Minibinder design against an Actinomycetaceae chemotaxis protein

Target, a chemotaxis protein from Actinomycetaceae (possibly a single domain): MISWDFGEVKKAQQDAASAQTTMQEITLNSPATGSEHQATLDEKVNKITHAVSVIAQILGFMQEGVDRADKAFREIDDKNKADIVASVRYLTASRKKPK

Starting binder, 94 residues: NPNLFLKNLVRKVRAKLKALEDEFDDDDDDDEIEELKKEFKKLIKKMKKKLDKIEKNPGDAIRTIAEMIKLTPEQLKPLLKILEKEEEKAKKKQ

Backbone model:
Amino acid sequence: MISWDFGEVKKAQQDAASAQTTMQEITLNSPATGSEHQATLDEKVNKITHAVSVIAQILGFMQEGVDRADKAFREIDDKNKADIVASVRYLTASRKKPK
Amino acid sequence: NPNLFLKNLVRKVRAKLKALEDEFDDDDDDDEIEELKKEFKKLIKKMKKKLDKIEKNPGDAIRTIAEMIKLTPEQLKPLLKILEKEEEKAKKKQ
Repeated sequence: MISWDFGEVKKAQQDAASAQTTMQEITLNSPATGSEHQATLDEKVNKITHAVSVIAQILGFMQEGVDRADKAFREIDDKNKADIVASVRYLTASRKKPK
Repeated sequence: NPNLFLKNLVRKVRAKLKALEDEFDDDDDDDEIEELKKEFKKLIKKMKKKLDKIEKNPGDAIRTIAEMIKLTPEQLKPLLKILEKEEEKAKKKQ
């Protein structure tokens, strides 16, 4: 439970951004077939497009959850550091806000 | 509390997966894209297993989440190819 790898978090955040871009580039179009089944094909393509959109929303939730958890862990980790040098650098850093 | 954020994440994702799964339980004549429905259900099942893993192993949650994020778009690419085949079939039935 205590292993929170900030490098893995950054990688996950980058993968989430890449995945969102990939999902947005997915374009599903019903081809014009001239078939009497055109309306049914259109409806099926719309269902799949909606399902892809829901998956993209899920990836967005996961990215937000990772971001919020990372922020919480960073606050705890900063408090638990025993190294006064790190604490002094934090106090003297030009860190504008982690609010 | 990081565990609270993970619990909220899992709950929200489960709700979305359930809603999506219910959309595919619709009983209509979907023979033309039945393969697509099967592949979406497989993806949903895999995502549910990852959520279970997060709940059982919160210490590995970030790695499990990264796996979900990284693999999901890759698993959608074969579905797009299946859709292309179904569209080609619809053209030839004409």

The site is mostly helical, with a long hydrophobic stripe through target Ile48, Ala51, Ile55, Ile58, Phe61 and Met62. The binder's first helix follows this stripe, and its second meets the stretch from target Lys44 to Ile55. Its third runs from target Trp4 past Ala16 and Met23 to the loop holding Leu28 and Pro31.

All structures and outcomes here come from prediction, and none has been measured. Each round makes changes to the working design, the best binder up to that point, and is compared with it.

1. Phe5 to Tyr, Leu36 to Val and Gln94 to Ser score about level with the starting binder, which remains the working design. In the first helix, Tyr5 still lies against target Arg68 but loses Ala69. The smaller Val36 still reaches target Ile48, while the terminal Ser94 gives up target Ser35 and only grazes His37.

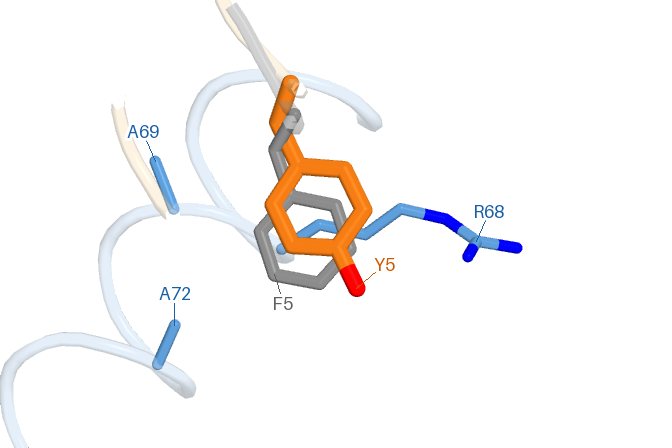
Binder Phe5 to Tyr beside target Arg68, Ala69 and Ala72, with the old side chain gray, the new one orange and target residues blue. Dashes in these pictures mark polar contacts in a single prediction; some don't hold up in repeat predictions, and the text doesn't count them.

2. Leu9 to Lys, Leu80 to Ile and Lys91 to Arg leave predicted binding much the same and are not kept. Position 9 trades hydrophobic contact with target Phe61 and Met62 for a salt bridge to Glu64, which may offset the loss. In the third helix, Ile80 holds target Ile26 but not Leu28, and position 91 stays peripheral.

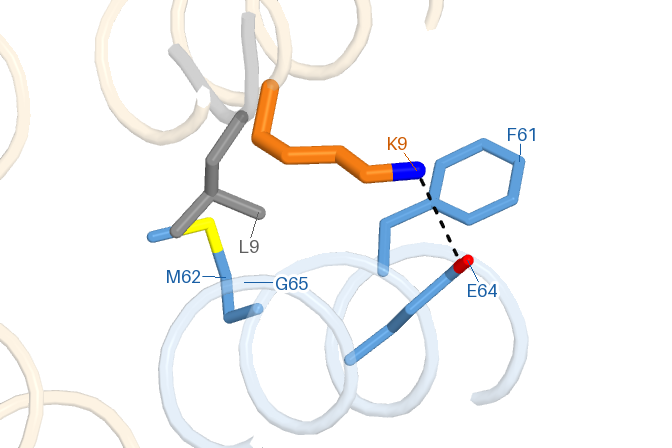
Binder Leu9 to Lys near target Phe61, Met62, Glu64 and Gly65.

3. Phe24 to Met and Gln94 to Leu make little difference to the score, so the working design stands. Phe24 rests on target Ile48 and Ala51, whereas Met24 finds no lasting partner. Leu94 meets target Ser35 as glutamine did. The ring at position 24 appears dispensable in this setting.

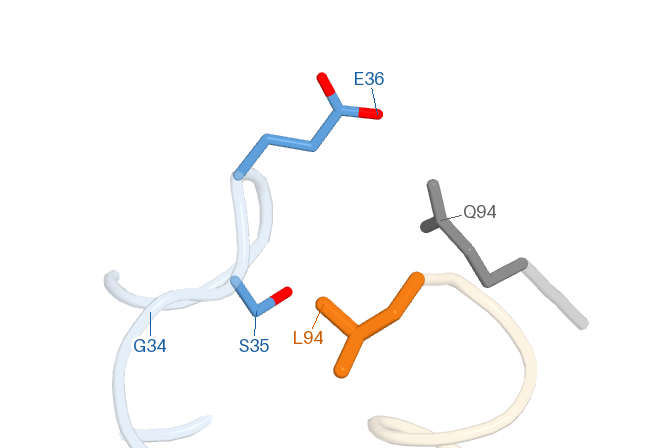
Binder Gln94 to Leu by target Gly34, Ser35 and Glu36, with the old binder overlaid on the new pose.

4. Asp26 to His and Ile62 to Trp are about neutral by the score and are set aside. Loop position 26 makes no stable contact in either form. In the third helix, Trp62 retains target Trp4, Glu8 and Val9, adds Asp5 and hydrogen bonds to the Ser3 backbone. The same helix loses contacts with target Ala12 and Thr22, possibly cancelling the gain.

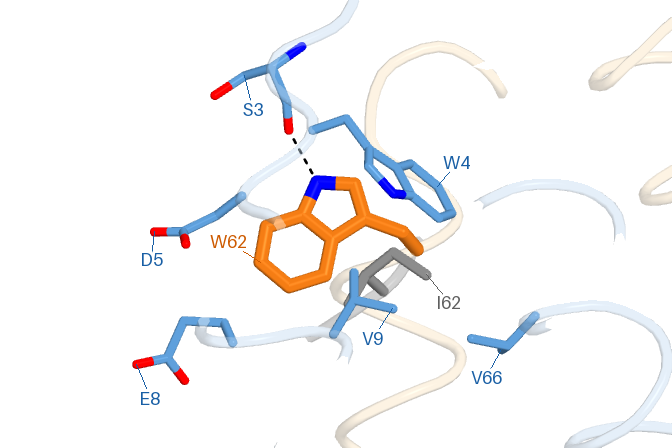
Binder Ile62 to Trp among target Ser3, Trp4, Asp5, Glu8 and Val9.

5. Phe24 to Tyr and Leu83 to Tyr are predicted to strengthen binding greatly, and both enter the working design. Tyr83 preserves leucine's contacts with target Leu28 and Val45 and adds a hydrogen bond to the Asn29 backbone. Tyr24 shifts from target Ile48 and Ala51 to Lys47, also bonding to the backbone. A ring carrying a hydroxyl can pack and hydrogen bond at once, which plausibly explains the gain, though neither change is tested alone.

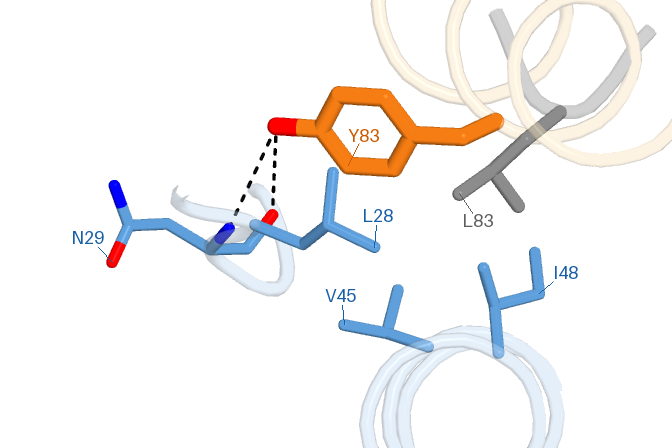
Binder Leu83 to Tyr with target Leu28, Asn29, Val45 and Ile48.

6. Leu43 to Tyr and Ile62 to Phe underperform in silico and are dropped. In the second helix, Leu43 sits against target Ile55, but Tyr43 only brushes Ile55 and Ile58. Phe62 keeps target Trp4 and Val9 and exchanges Val66 for Glu8 and Ala12. Since a larger ring at 62 is tolerated in round 4, Tyr43 is the likelier cause, although it is not isolated.

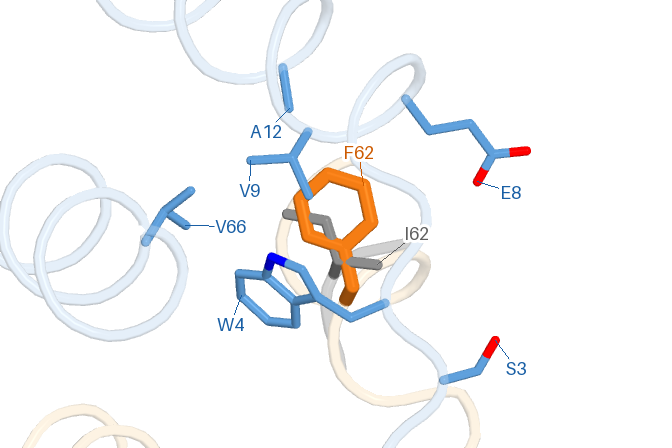
Binder Ile62 to Phe near target Trp4, Glu8, Val9, Ala12 and Val66.

7. Tyr24 to Gln, Leu36 to Met and Ile65 to Leu score far below the working design, which stays. Gln24 loses both the packing and the hydrogen bond at target Lys47. Met36 keeps target Ile48 but not Lys44 or Lys47, and Leu65 keeps target Met62 but not Val66. Contact thins on all three helices, and the losses may add up.

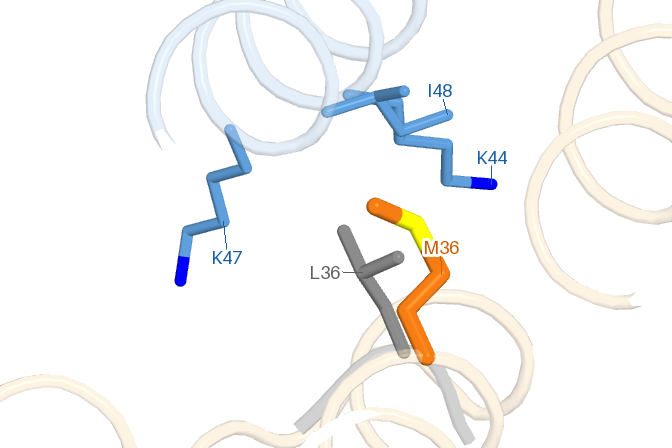
Binder Leu36 to Met beside target Lys44, Lys47 and Ile48.

8. Leu6 to Ile and Ala66 to Ile leave the score essentially unchanged and are not adopted. Ile6 adds target Ile2 to its existing neighbors, Trp4 and Ala69. Ile66 lies against target Glu8 and Ala12, where alanine hardly reached Ala12. The added contact brings no evident benefit.

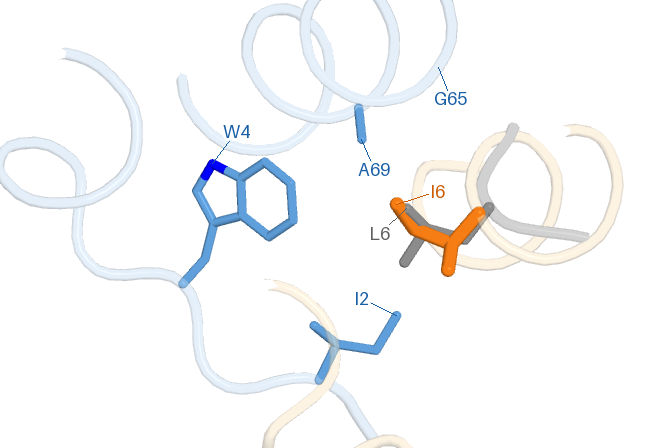
Binder Leu6 to Ile with target Ile2, Trp4, Gly65 and Ala69.

9. Phe40 to Lys and Ile69 to Met are predicted to impair binding and are discarded. Phe40, in the second helix, covers target Lys47 and Ala51, while Lys40 has no steady partner. Met69 keeps most of isoleucine's contacts but loses target Asp15. Replacing a ring with a positive charge near a target lysine is a plausible cost, though Met69 may contribute.

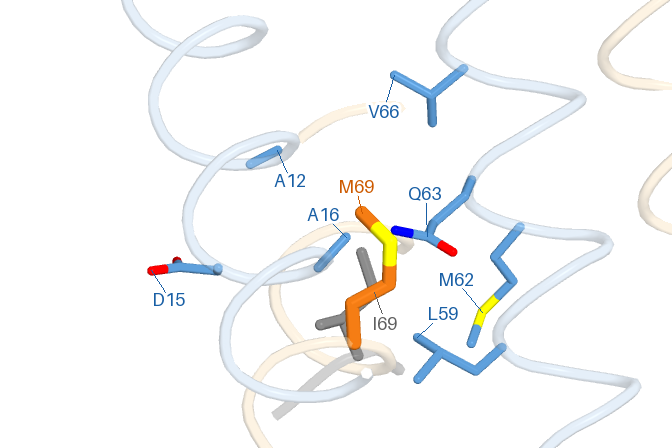
Binder Ile69 to Met among target Ala12, Asp15, Ala16, Leu59 and Met62.

10. Pro2 to Glu, Lys16 to Met and Leu17 to Trp give a design far inferior by the score, and it is not kept. The variant cannot be placed reliably on the target, so its contacts are unknown. In the working design, Pro2 sits by target Phe73 and its neighbors, Lys16 hydrogen bonds to target Gln57, and Leu17 touches target Ile58. New charge, a lost hydrogen bond or crowding could each be responsible.

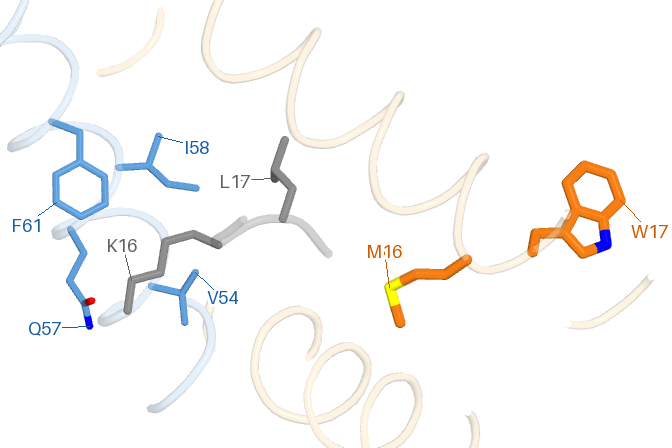
Binder Lys16 to Met and Leu17 to Trp near target Val54, Gln57, Ile58 and Phe61, with the variant overlaid on the earlier pose.

11. Ile62 to Leu, Thr72 to Ser and Gln75 to Met outperform the working design in silico and are carried forward. All lie in the third helix. Gln75 has no stable contact, but Met75 reaches target Ile55. Ser72 only skims target Ile55 and Leu59, where threonine rested, and Leu62 keeps target Trp4 and Val66 while losing Val9. A flexible nonpolar chain on the hydrophobic stripe may help, but the credit belongs to the set.

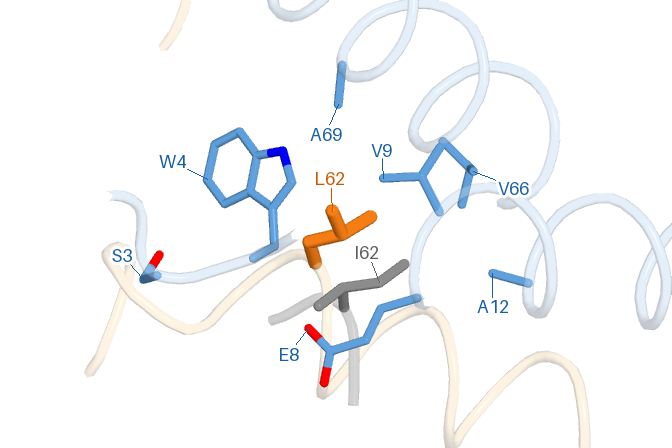
Binder Ile62 to Leu beside target Trp4, Glu8, Val9 and Val66.

12. Phe5 to Glu, Leu9 to Tyr and Met75 to Ile are predicted to weaken binding sharply and are rejected. Glu5 forms a salt bridge with target Arg68 but loses the ring's packing across Glu64, Gly65 and Arg68. Tyr9 still meets target Phe61, and Ile75 still meets target Ile55. An ion pair may be a poor substitute for nonpolar cover here, though the contacts do not fully explain so large a drop.

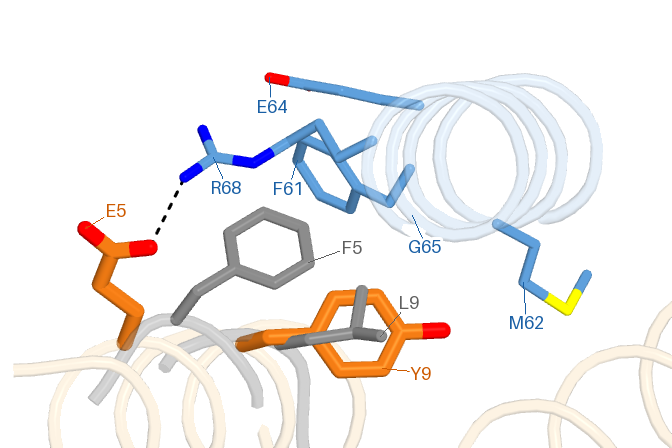
Binder Leu9 to Tyr and Phe5 to Glu with target Phe61, Glu64, Gly65 and Arg68.

13. Asn3 to Tyr, Phe5 to Pro and Pro73 to Tyr score above the working design and become part of it. Tyr3 reaches target Phe73, where asparagine had no steady contact. Pro5 sits against target Arg68 and Ala69, and proline is often tolerated in a helix's first turn. Binder Pro2 also regains target Ala72 and Phe73. Binder Tyr73 keeps target Ala19 and adds Thr22, and removing a mid-helix proline may steady the third helix. The individual contributions are unresolved.

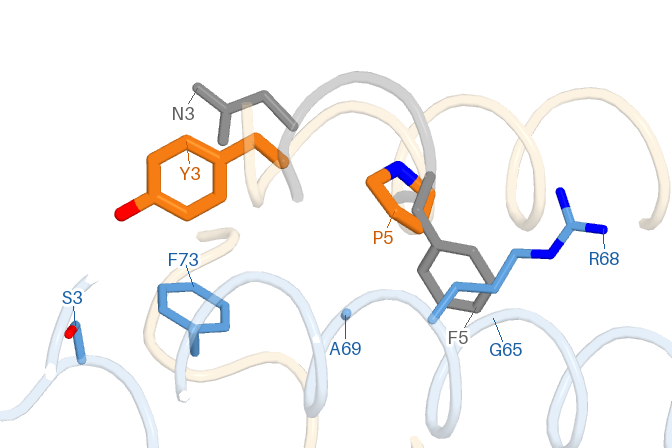
Binder Phe5 to Pro and Asn3 to Tyr near target Arg68, Ala69 and Phe73, with the old binder overlaid on the new pose.

14. Lys93 to Leu and Gln94 to Ser have little predicted effect and are not retained. Leu93 settles against target His37, which lysine scarcely reached. Ser94 stays on target Thr33 but loses the hydrogen bond to the Ala32 backbone. These effects may cancel, or the binder's tail may matter little.

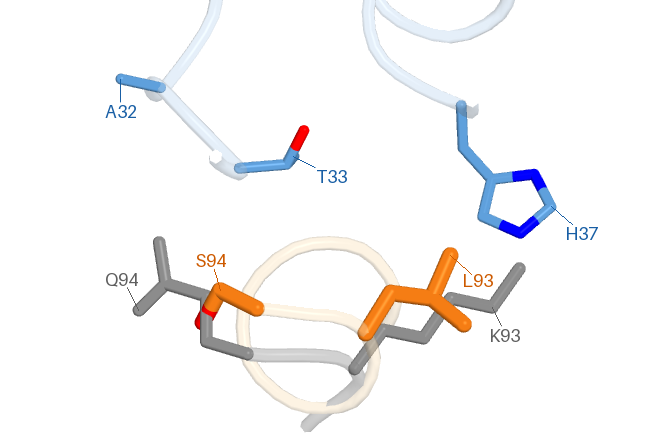
Binder Gln94 to Ser and Lys93 to Leu by target Ala32, Thr33 and His37.

15. Lys12 to Arg and Val13 to Ile score on a par with the working design, which is unchanged. Arg12 preserves the contact with target Phe61 and the salt bridge to Glu64. Ile13 touches target Ile58 and Phe61 just as valine does. Both changes conserve the side chain's chemistry, which fits the flat result.

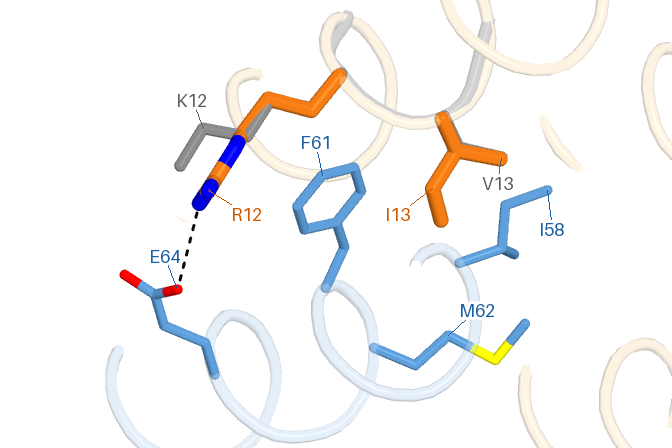
Binder Val13 to Ile and Lys12 to Arg with target Ile58, Phe61, Met62 and Glu64.

16. Leu6 to Val and Lys93 to Leu perform about equally to the working design in silico and are left out. The shorter Val6 holds target Trp4 but loses Ala69, and Leu93 again lies on target His37. New hydrogen bonds from binder Tyr3 and Tyr73 to the target backbone bring no clear net gain.

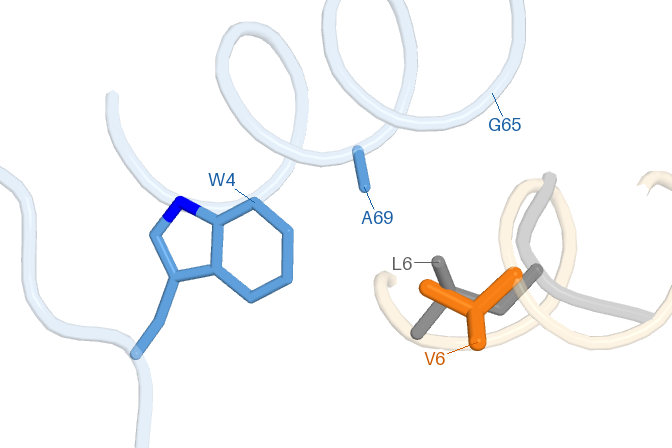
Binder Leu6 to Val beside target Trp4, Gly65 and Ala69.

The best design overall comes from round 13 and scores far above the start. It carries Tyr24 and Tyr83 from round 5, Leu62, Ser72 and Met75 from round 11, and Tyr3, Pro5 and Tyr73 from round 13. Its interface is predicted with confidence.

Final binder: NPYLPLKNLVRKVRAKLKALEDEYDDDDDDDEIEELKKEFKKLIKKMKKKLDKIEKNPGDALRTIAEMIKLSYEMLKPLLKIYEKEEEKAKKKQ

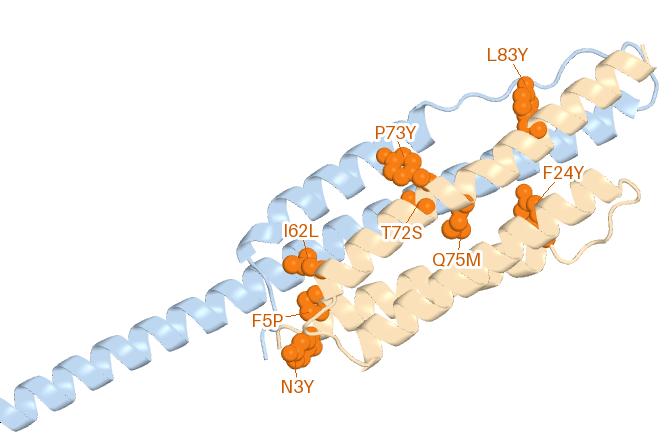
The whole final complex, with the target pale blue, the binder pale orange and side chains that differ from the start as orange spheres.

The predictions favor continuous nonpolar cover of the target's helical stripe. Binder Leu9, Val13, Leu17 and Leu20 supply it from the first helix, and Ile65, Met68, Met75, Leu76, Leu79 and Ile82 from the third. Polar partners line the edge: Lys or Arg at binder position 12 for target Glu64, Lys16 for target Gln57, Glu23 for target His50, and acidic side chains for target Lys44.

The largest predicted gain comes with tyrosines at binder positions 24 and 83 together, and Tyr83 retains its backbone hydrogen bond in the final model. Also favored, as parts of sets, are Tyr3 and Pro5 near target Phe73 and Ala69, Leu62 at target Trp4, Ser72 with Met75 near target Leu59 and Ile55, and Tyr73 at target Ala19 and Thr22.

The predictions disfavor combinations that put charge at binder positions 2, 5 or 40, put large rings at 9, 17 or 43, or thin the contacts at 24, 36 and 65 together, although no single change is isolated as the cause. Extra bulk at binder positions 62 or 66 and changes to the last two residues offer no predicted advantage in the combinations tried.